User: The target is a PAAR domain-containing protein from Cupriavidus.

Target sequence: MKSPIRLGDALEYGGQVTSASPTMKFMSRPLARKGDSALCARHGSTTIAEGNGAFPDQDGRPVAMHHHRCACGCRLISSLQNVHIA

Starting antibody Fv, numbered sequentially along each chain: VH: EVQLVESGGGLVQPGGSLRLSCAASGFTFSIYSIHWVRQAPGKGLEWVASIDNERGSAYYADSVKGRFTISADTSKNTAYLQMNSLRAEDTAVYYCARDPEERGDSSGYWGQGTLVTVSS VL: DIQMTQSPSSLSASVGDRVTITCRASQSIFIGLAWYQQKPGKAPKLLIYSASNLESGVPSRFSGSRSGTDFTLTISSLQPEDFATYYCQQDLSLPWTFGQGTKVEIK

Predicted starting complex, target first:
Amino acid sequence: MKSPIRLGDALEYGGQVTSASPTMKFMSRPLARKGDSALCARHGSTTIAEGNGAFPDQDGRPVAMHHHRCACGCRLISSLQNVHIA
Amino acid sequence: EVQLVESGGGLVQPGGSLRLSCAASGFTFSIYSIHWVRQAPGKGLEWVASIDNERGSAYYADSVKGRFTISADTSKNTAYLQMNSLRAEDTAVYYCARDPEERGDSSGYWGQGTLVTVSS
Amino acid sequence: DIQMTQSPSSLSASVGDRVTITCRASQSIFIGLAWYQQKPGKAPKLLIYSASNLESGVPSRFSGSRSGTDFTLTISSLQPEDFATYYCQQDLSLPWTFGQGTKVEIK
Repeated sequence: MKSPIRLGDALEYGGQVTSASPTMKFMSRPLARKGDSALCARHGSTTIAEGNGAFPDQDGRPVAMHHHRCACGCRLISSLQNVHIA
Repeated sequence: EVQLVESGGGLVQPGGSLRLSCAASGFTFSIYSIHWVRQAPGKGLEWVASIDNERGSAYYADSVKGRFTISADTSKNTAYLQMNSLRAEDTAVYYCARDPEERGDSSGYWGQGTLVTVSS
Repeated sequence: DIQMTQSPSSLSASVGDRVTITCRASQSIFIGLAWYQQKPGKAPKLLIYSASNLESGVPSRFSGSRSGTDFTLTISSLQPEDFATYYCQQDLSLPWTFGQGTKVEIK
């Protein structure tokens, strides 16, 4: 089980997540979801393409997890790799 | 040391108004959310409202939407809950709480509460 | 909204007993669950944060665990000062939601 992605978390080749849930936070940082925006250092502006369907926010949008991909194909890197869910 | 101190509670008639204050210290107020949670006598805990100081947004429970307004003054490290059109069902101890800390030993702090009684 | 179903609503126990209280979340909340102790006339006191982390100053007889959306508070050997009401709370998503509480009484 992988950790969730939060606002500001990195992409595997550089860049960061730039939008996130208005209502979900862990340790004061908002959780990112499928459809949220990111800036990839290789591909420019992109969106998060994957999420965990068992883990929706208030709009039903699935929270993105460590190694989920953006539309550009690059993977997301969670800042919470020392934490996991079953 | 993180501290949250609520004030402004008291006895008020139905239809009346009160303004609660939550004075905060010991943390960077402008980057944390402040939450109001209430507990009616002999009952459980109910979330009321939140203000996200960093993003500038406010959120309300359906039971208080349109009657209560949460705000903050970051220059005074204080959050407020303006309660209008009060009803008997709003009688409770009101607590303020801080958002969980990013790198701390705890996930949040609560004040000691202020009692609001809405009665004729 | 995320519902937190806490059980039991009350229990009777003796000093020295092992006590277990459970909460179930209606969806994934990651580890965004806290346990509180409340004594009459007092504010809730944080015991456990992030499902399993013991708050500073809380005795080691308190522990928390998670299995999926099921969360457990355990008191390994109940002490006289532990007779109180216990609440779980998910703090991951607004609206914050709480279990209905478990009153732990002396047998």

Reply: All structures and binding effects here are predictions from modelled interfaces, not measurements.

User: The first round is H:Asp99Gly + H:Glu102Ile (H: and L: mark the heavy and light chains; target residues have no prefix). H:Asp99 forms a salt bridge with Lys25, while H:Glu102 pairs with Arg6 and rests on Met27. Is the variant predicted to bind more strongly than the starting template?

Reply: No, more weakly. The glycine makes no lasting contact, and the isoleucine only grazes Met27 and Ser28. Removing both acids from these basic partners probably explains the loss.

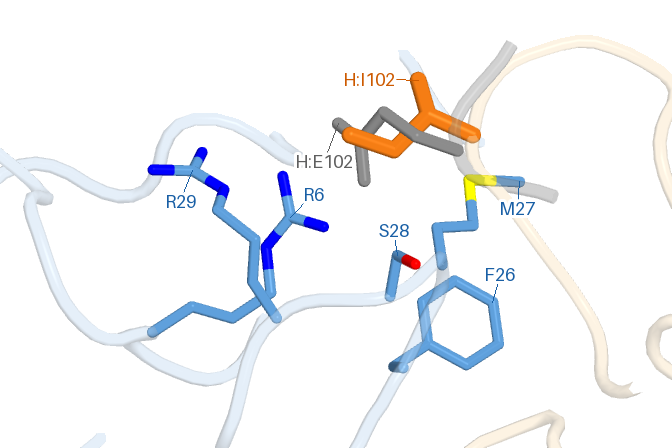
H:Glu102Ile near target Arg6 and Met27, with the old side chain gray, the new one orange and the target blue. The close-ups each come from a single predicted structure, whose polar contacts are dashed; the text follows the consensus of the predictions, so the two can differ.

User: Next is H:Asp99Asn + H:Pro100Ile + L:Phe30Leu. H:Asp99 pairs with Lys25, the H:Pro100 backbone hydrogen-bonds to Ser28, and L:Phe30 sits against Pro4, Phe26, Phe55 and Val83 through Ile85. Is predicted binding up, down or flat?

Reply: Far down. The Ser28 bond survives, but asparagine loses the salt bridge and leucine reaches only Phe55 and Ile85. Lost charge and thinner hydrophobic packing may both contribute.

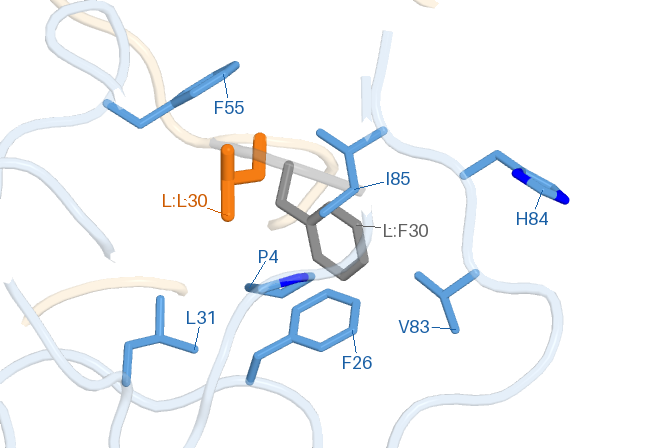
L:Phe30Leu among target Phe26, Phe55 and Ile85.

User: How does H:Tyr32Trp + L:Ser28Tyr + L:Leu94Val compare with the template? H:Tyr32 touches Ser28, L:Ser28 touches Phe55 and bonds to the Ala54 backbone, and L:Leu94 holds Thr23 by packing and a backbone bond.

Reply: Predicted affinity matches closely. Tryptophan still touches Ser28, tyrosine trades the Ala54 bond for Met1 packing, and valine keeps only the backbone bond. Gains and losses may cancel.

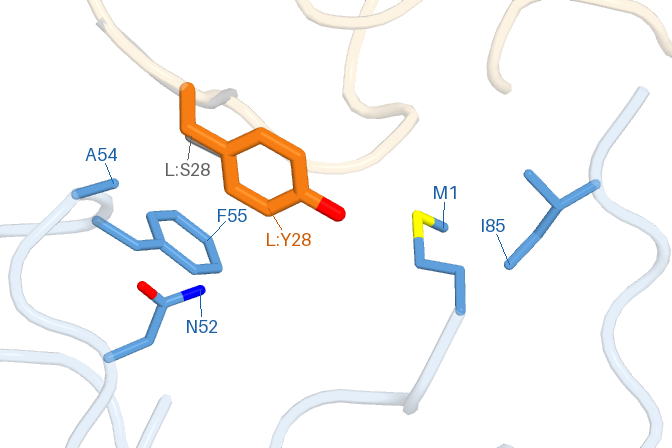
L:Ser28Tyr beside target Met1, Ala54 and Phe55.

User: Does H:Tyr32Asp + L:Phe30Ala + L:Ser50Ile reduce predicted affinity? H:Tyr32 meets Ser28, L:Phe30 fills the hydrophobic patch around Phe26 and Phe55, and L:Ser50 brushes Phe26 and Met27.

Reply: Yes, sharply. Isoleucine settles against Phe26 and Met27, but aspartate disengages and alanine retains just Phe55 and Ile85. CDR-H3 also loses its Lys25 and Arg6 salt bridges. The missing L:Phe30 ring is a plausible cause, though not isolated here.

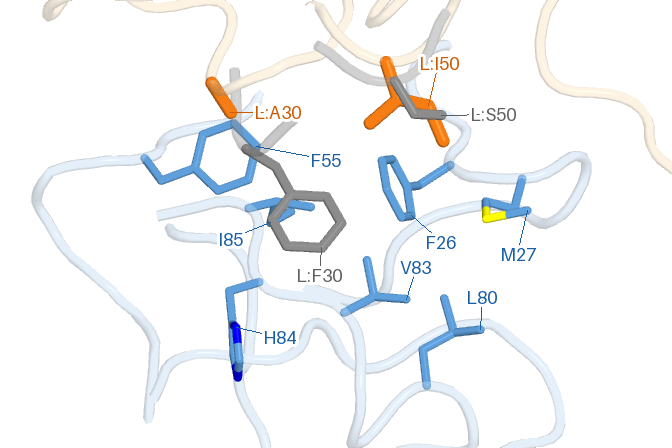
L:Phe30Ala and L:Ser50Ile near target Phe26, Met27 and Phe55.

User: Say whether L:Leu94Arg raises predicted binding. This CDR-L3 leucine lies against Thr23 and bonds to its backbone.

Reply: It doesn't; it lowers it. The backbone bond stays, but arginine puts a positive charge beside Lys25, and the H:Asp52 salt bridge to that lysine disappears. Repulsion is the likely reason.

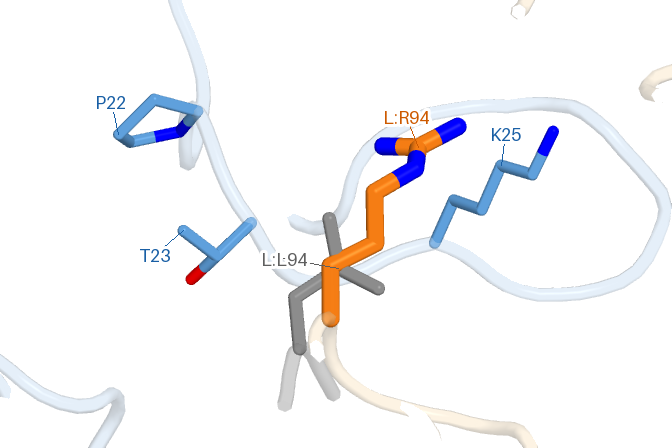
L:Leu94Arg beside target Thr23 and Lys25.

User: L:Phe30, in CDR-L1, spans Pro4, Phe26, Phe55 and Ile85. Is L:Phe30Val alone a stronger binder in the model?

Reply: No, far weaker, and no reliable binding arrangement emerges. Valine is hydrophobic but short, so this patch seems to need a ring's breadth as well.

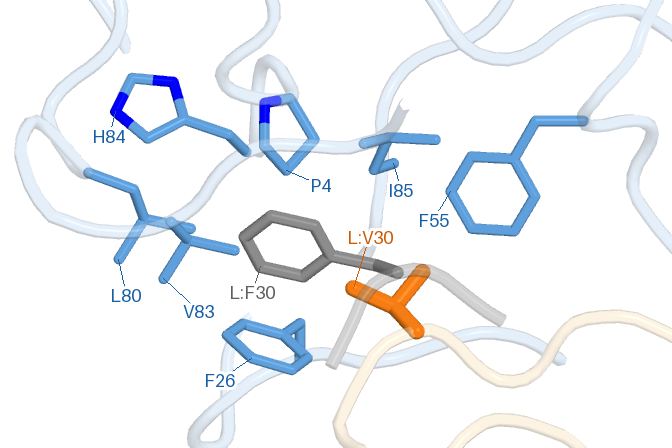
L:Phe30Val amid target Pro4, Phe26 and Phe55.

User: Take H:Asp99Glu + L:Phe30Gly + L:Leu92Glu. H:Asp99 pairs with Lys25 and L:Phe30 covers the hydrophobic patch. L:Leu92 bonds to the Lys25 backbone and nestles against Met24, Phe26, Leu31 and Phe55. Up, down or flat?

Reply: Steeply down in the prediction, with the binder's placement uncertain. Deleting the ring and putting a charge among nonpolar residues could each be costly, and the longer acid at H:99 cannot be judged separately.

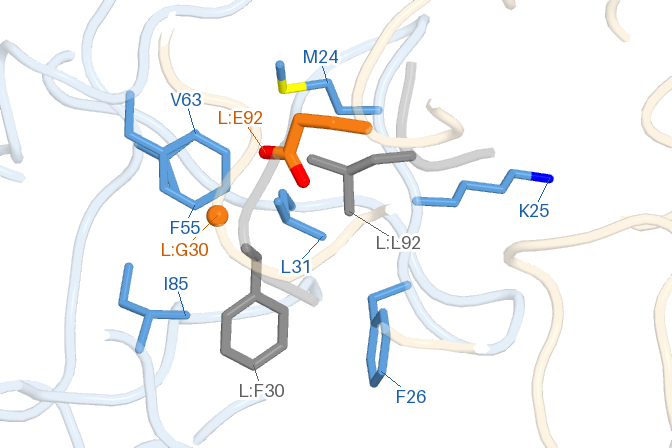
L:Phe30Gly and L:Leu92Glu near target Phe26, Leu31 and Phe55, overlaid on the template's pose.

User: How does L:Leu92Phe compare, replacing the leucine that touches Met24, Phe26, Leu31 and Phe55?

Reply: It falls far short of the template in predicted affinity, and the model finds no convincing complex. The site may be too tight for a rigid ring.

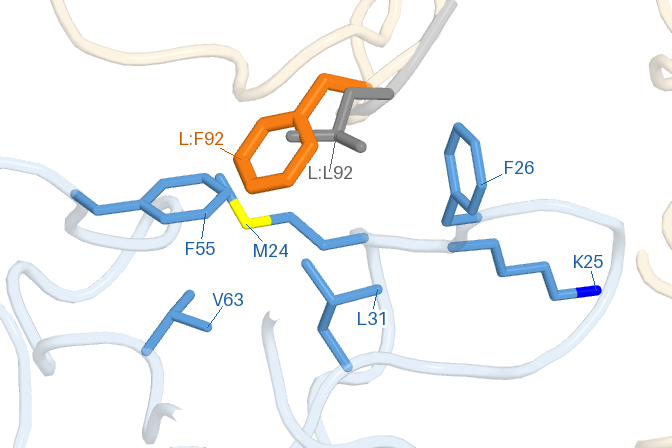
L:Leu92Phe against target Met24, Phe26 and Leu31, overlaid on the template's pose.

User: Does L:Phe30Asn, changing the ring that lies on Phe26 and Phe55, reduce predicted affinity?

Reply: Yes, greatly, leaving no trustworthy contacts to examine. A small polar amide is presumably poor cover for this hydrophobic surface.

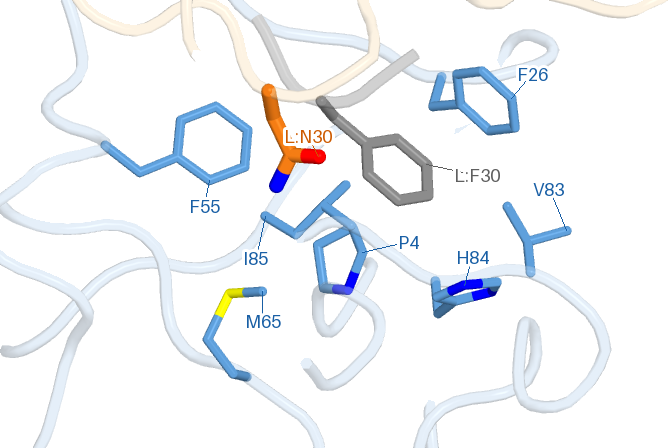
L:Phe30Asn near target Phe26, Phe55 and Ile85, overlaid on the template's pose.

User: Say whether L:Ser50Ala + L:Leu92Glu raises predicted binding. L:Ser50 skims Phe26 and Met27, and L:Leu92 sits among Met24, Phe26, Leu31 and Phe55.

Reply: It doesn't; it lowers it severely, and the docking is unresolved. Glutamate is the likelier cause, since burying a charge is expensive, but the alanine is not ruled out.

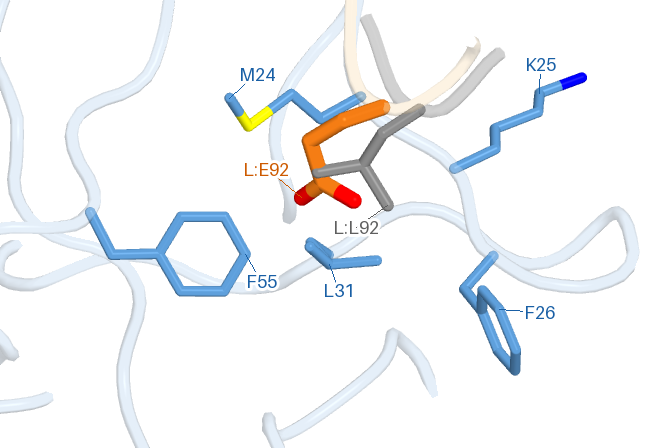
L:Leu92Glu among target Phe26, Leu31 and Phe55, overlaid on the template's pose.

User: L:Ser28 touches Phe55 and bonds to the Ala54 backbone. Is L:Ser28Phe expected to bind more strongly than the template?

Reply: Yes, more strongly, and it becomes the template. The Ala54 bond goes, but the ring lies against Met1 and Phe55, probably extending the hydrophobic contact beside L:Phe30. Tyrosine made the same contacts earlier, where its hydroxyl or the accompanying mutations may have offset the benefit.

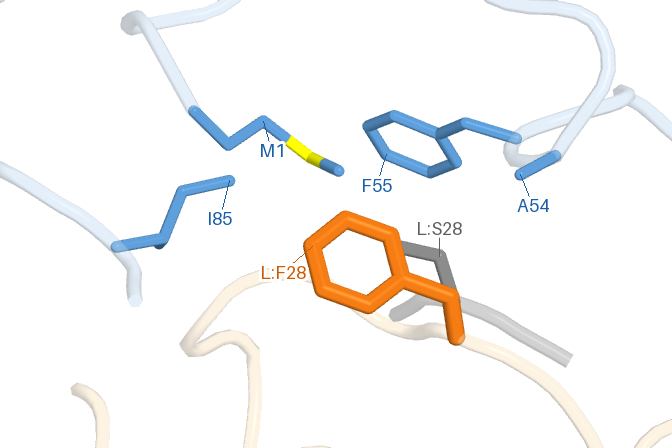
L:Ser28Phe beside target Met1 and Phe55.

User: Now H:Asp52Ile + H:Pro100Tyr + L:Phe28Met. H:Asp52 pairs with Lys25, H:Pro100 bonds to Ser28 through its backbone, and L:Phe28 covers Met1 and Phe55. Is predicted binding up, down or flat?

Reply: Far down, without a dependable structure. Losing a Lys25 partner, adding bulk to CDR-H3 and removing the new ring could all contribute.

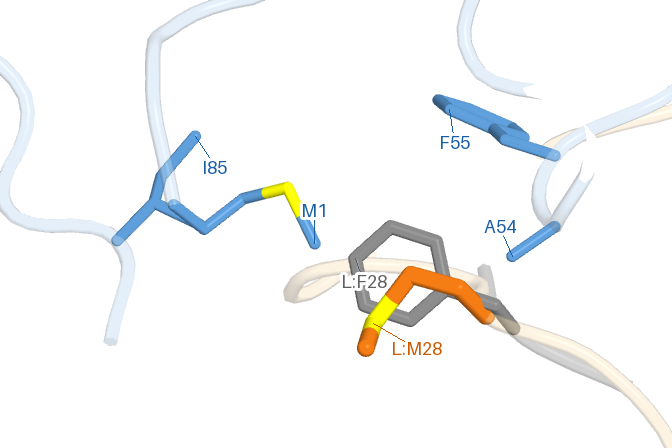
L:Phe28Met near target Met1 and Phe55.

User: How does H:Pro100Trp + L:Phe30Leu compare? H:Pro100 bonds to Ser28, and in this template L:Phe30 touches Pro4, Phe26, Phe55 and Ile85.

Reply: It falls far short in predicted affinity. Tryptophan keeps a Ser28 bond and adds Met27, while leucine keeps the ring's partners and adds Met1. Some neighboring packing is lost, including L:Leu92 on Leu31, but the contacts do not explain so large a drop.

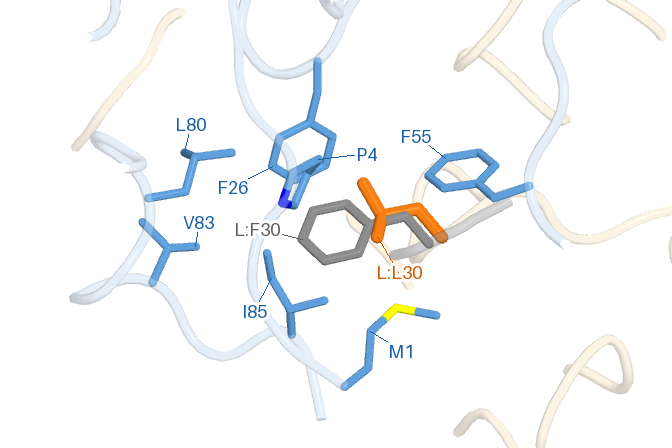
L:Phe30Leu among target Met1, Phe26 and Phe55.

User: Does H:Asp99Asn + H:Pro100Leu reduce predicted affinity? These CDR-H3 residues hold Lys25 and Ser28, respectively.

Reply: Yes, it reduces it. Asparagine only grazes Ser28, leucine makes no stable contact, and H:Ser33 loses its hydrogen bond to Lys25. H:Asp105 picks up Phe26, Met27 and Ser28, suggesting a loop shift that fails to compensate for the looser hold on Lys25.

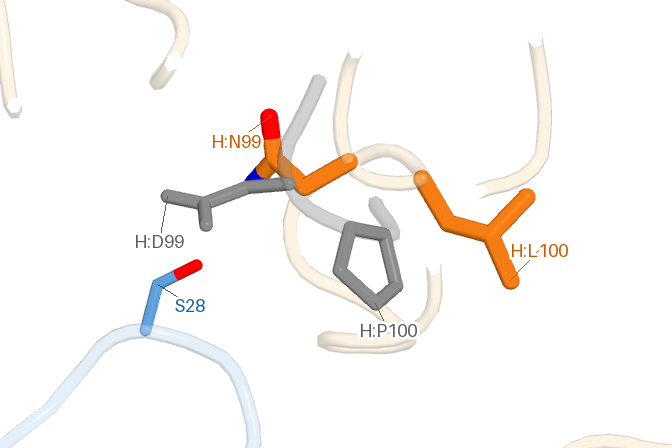
H:Asp99Asn and H:Pro100Leu near target Ser28, with the old binder overlaid on the new pose.

User: Say whether L:Leu92Phe + L:Ser93Gly raises predicted binding. L:Leu92 contacts Phe26, Leu31, Phe55 and the Lys25 backbone, and L:Ser93 touches Met24.

Reply: It doesn't; it lowers it greatly, with no credible bound arrangement. This echoes L:Leu92Phe alone, so a flexible glycine next door apparently cannot make room for the ring.

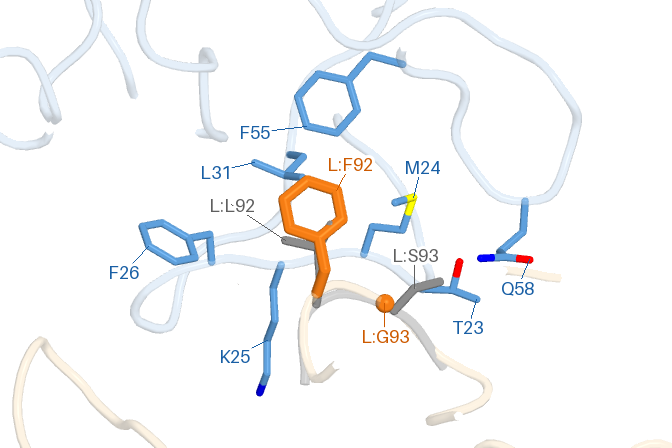
L:Leu92Phe and L:Ser93Gly near target Met24, Phe26 and Leu31.

User: H:Tyr59 rests on Thr23 and bonds to the Pro22 backbone, while L:Phe30 covers the Phe26 and Phe55 patch. Is H:Tyr59Thr + L:Phe30Val a stronger binder in the model?

Reply: No, much weaker, and its position on the target is unclear. L:Phe30Val alone had a similar effect earlier, so this says little about the threonine.

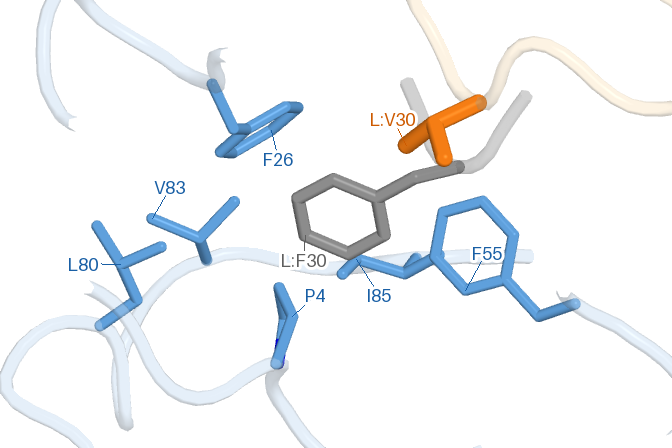
L:Phe30Val near target Phe26, Phe55 and Ile85.

User: Consider H:Arg103Glu + L:Leu92Ile. H:Arg103 has no persistent target contact, and L:Leu92 touches Phe26, Leu31, Phe55 and the Lys25 backbone. Is predicted binding up, down or flat?

Reply: Up, and both mutations join the template. Isoleucine keeps the leucine's contacts and adds Met24, perhaps fitting more snugly at the same size. The glutamate has no regular partner, though its charge may suit a surface bearing Lys25 and Arg6. Neither can be credited alone.

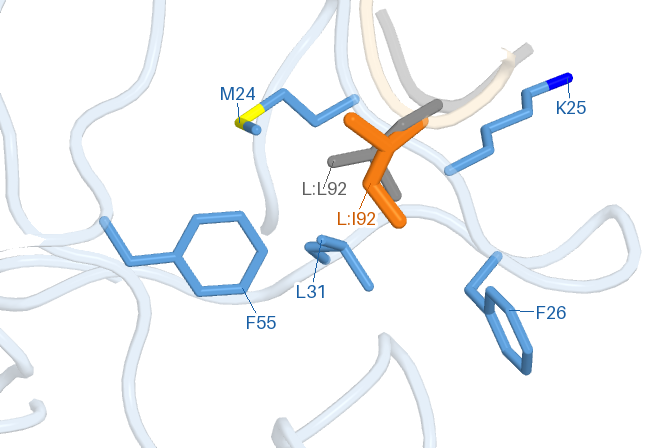
L:Leu92Ile among target Met24, Phe26, Leu31 and Phe55.

User: How does H:Ser33Asp + H:Pro100Ala + L:Pro95Leu compare? H:Ser33 hydrogen-bonds to Lys25, H:Pro100 bonds to Ser28, and L:Pro95 has no sustained target contact.

Reply: It outperforms the template in predicted affinity, and all three are kept. H:Asp33 forms a salt bridge with Lys25 as H:Asp99 gives up its own. Alanine lets go of Ser28, leucine brushes Gln58, and L:Phe28 gains a backbone bond to Ala54. A better-placed acid may explain the gain, but the mutations are not separated.

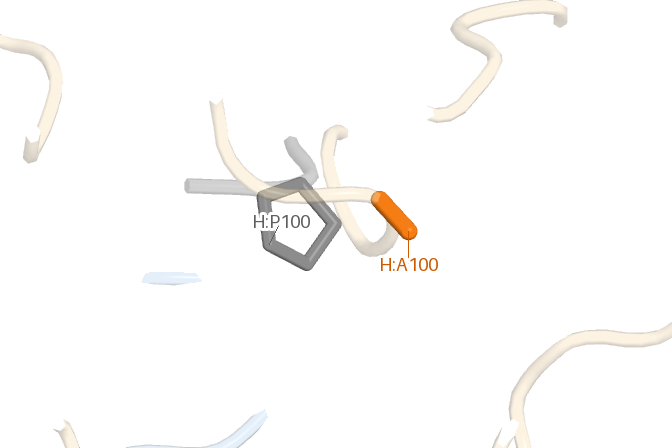
H:Pro100Ala, with the old binder overlaid on the new pose and no target residue close enough to draw.

User: Which design is best overall?

Reply: The one carrying H:Ser33Asp + H:Pro100Ala + H:Arg103Glu + L:Ser28Phe + L:Leu92Ile + L:Pro95Leu. It has a confidently modelled interface and is predicted to bind far better than the start.

Final sequence: VH: EVQLVESGGGLVQPGGSLRLSCAASGFTFSIYDIHWVRQAPGKGLEWVASIDNERGSAYYADSVKGRFTISADTSKNTAYLQMNSLRAEDTAVYYCARDAEEEGDSSGYWGQGTLVTVSS VL: DIQMTQSPSSLSASVGDRVTITCRASQFIFIGLAWYQQKPGKAPKLLIYSASNLESGVPSRFSGSRSGTDFTLTISSLQPEDFATYYCQQDISLLWTFGQGTKVEIK

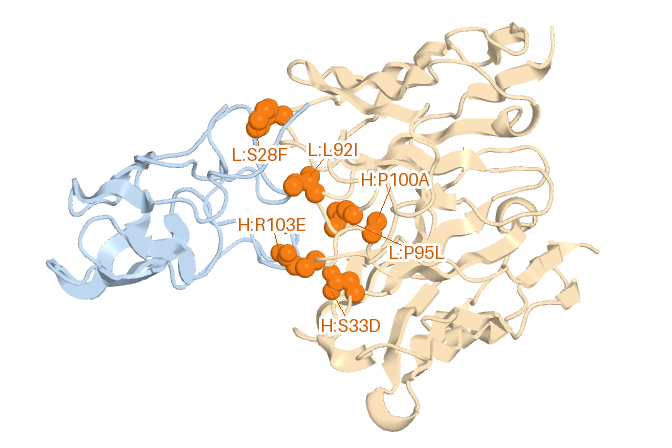
The final complex, with the target pale blue, the binder pale orange and the changed side chains as orange spheres.

User: What does this target want from a binder?

Reply: The predictions favor close hydrophobic packing around Phe26 and Phe55. That means phenylalanine at L:30, another at L:28 reaching Met1, and isoleucine or leucine at L:92 against Leu31. Every variant with a smaller residue at L:30, or phenylalanine or glutamate at L:92, fares far worse.

They also favor acids around Lys25, finally H:Asp33 and H:Asp52, with no arginine beside it at L:94. Backbone bonds from L:92 to Lys25 and L:94 to Thr23 persist from start to finish, and H:Arg55 holds the backbone at Ser21. The Ser28 bond appears dispensable, since alanine is accommodated at H:100, whereas bulkier replacements there appear only in variants predicted to bind more weakly.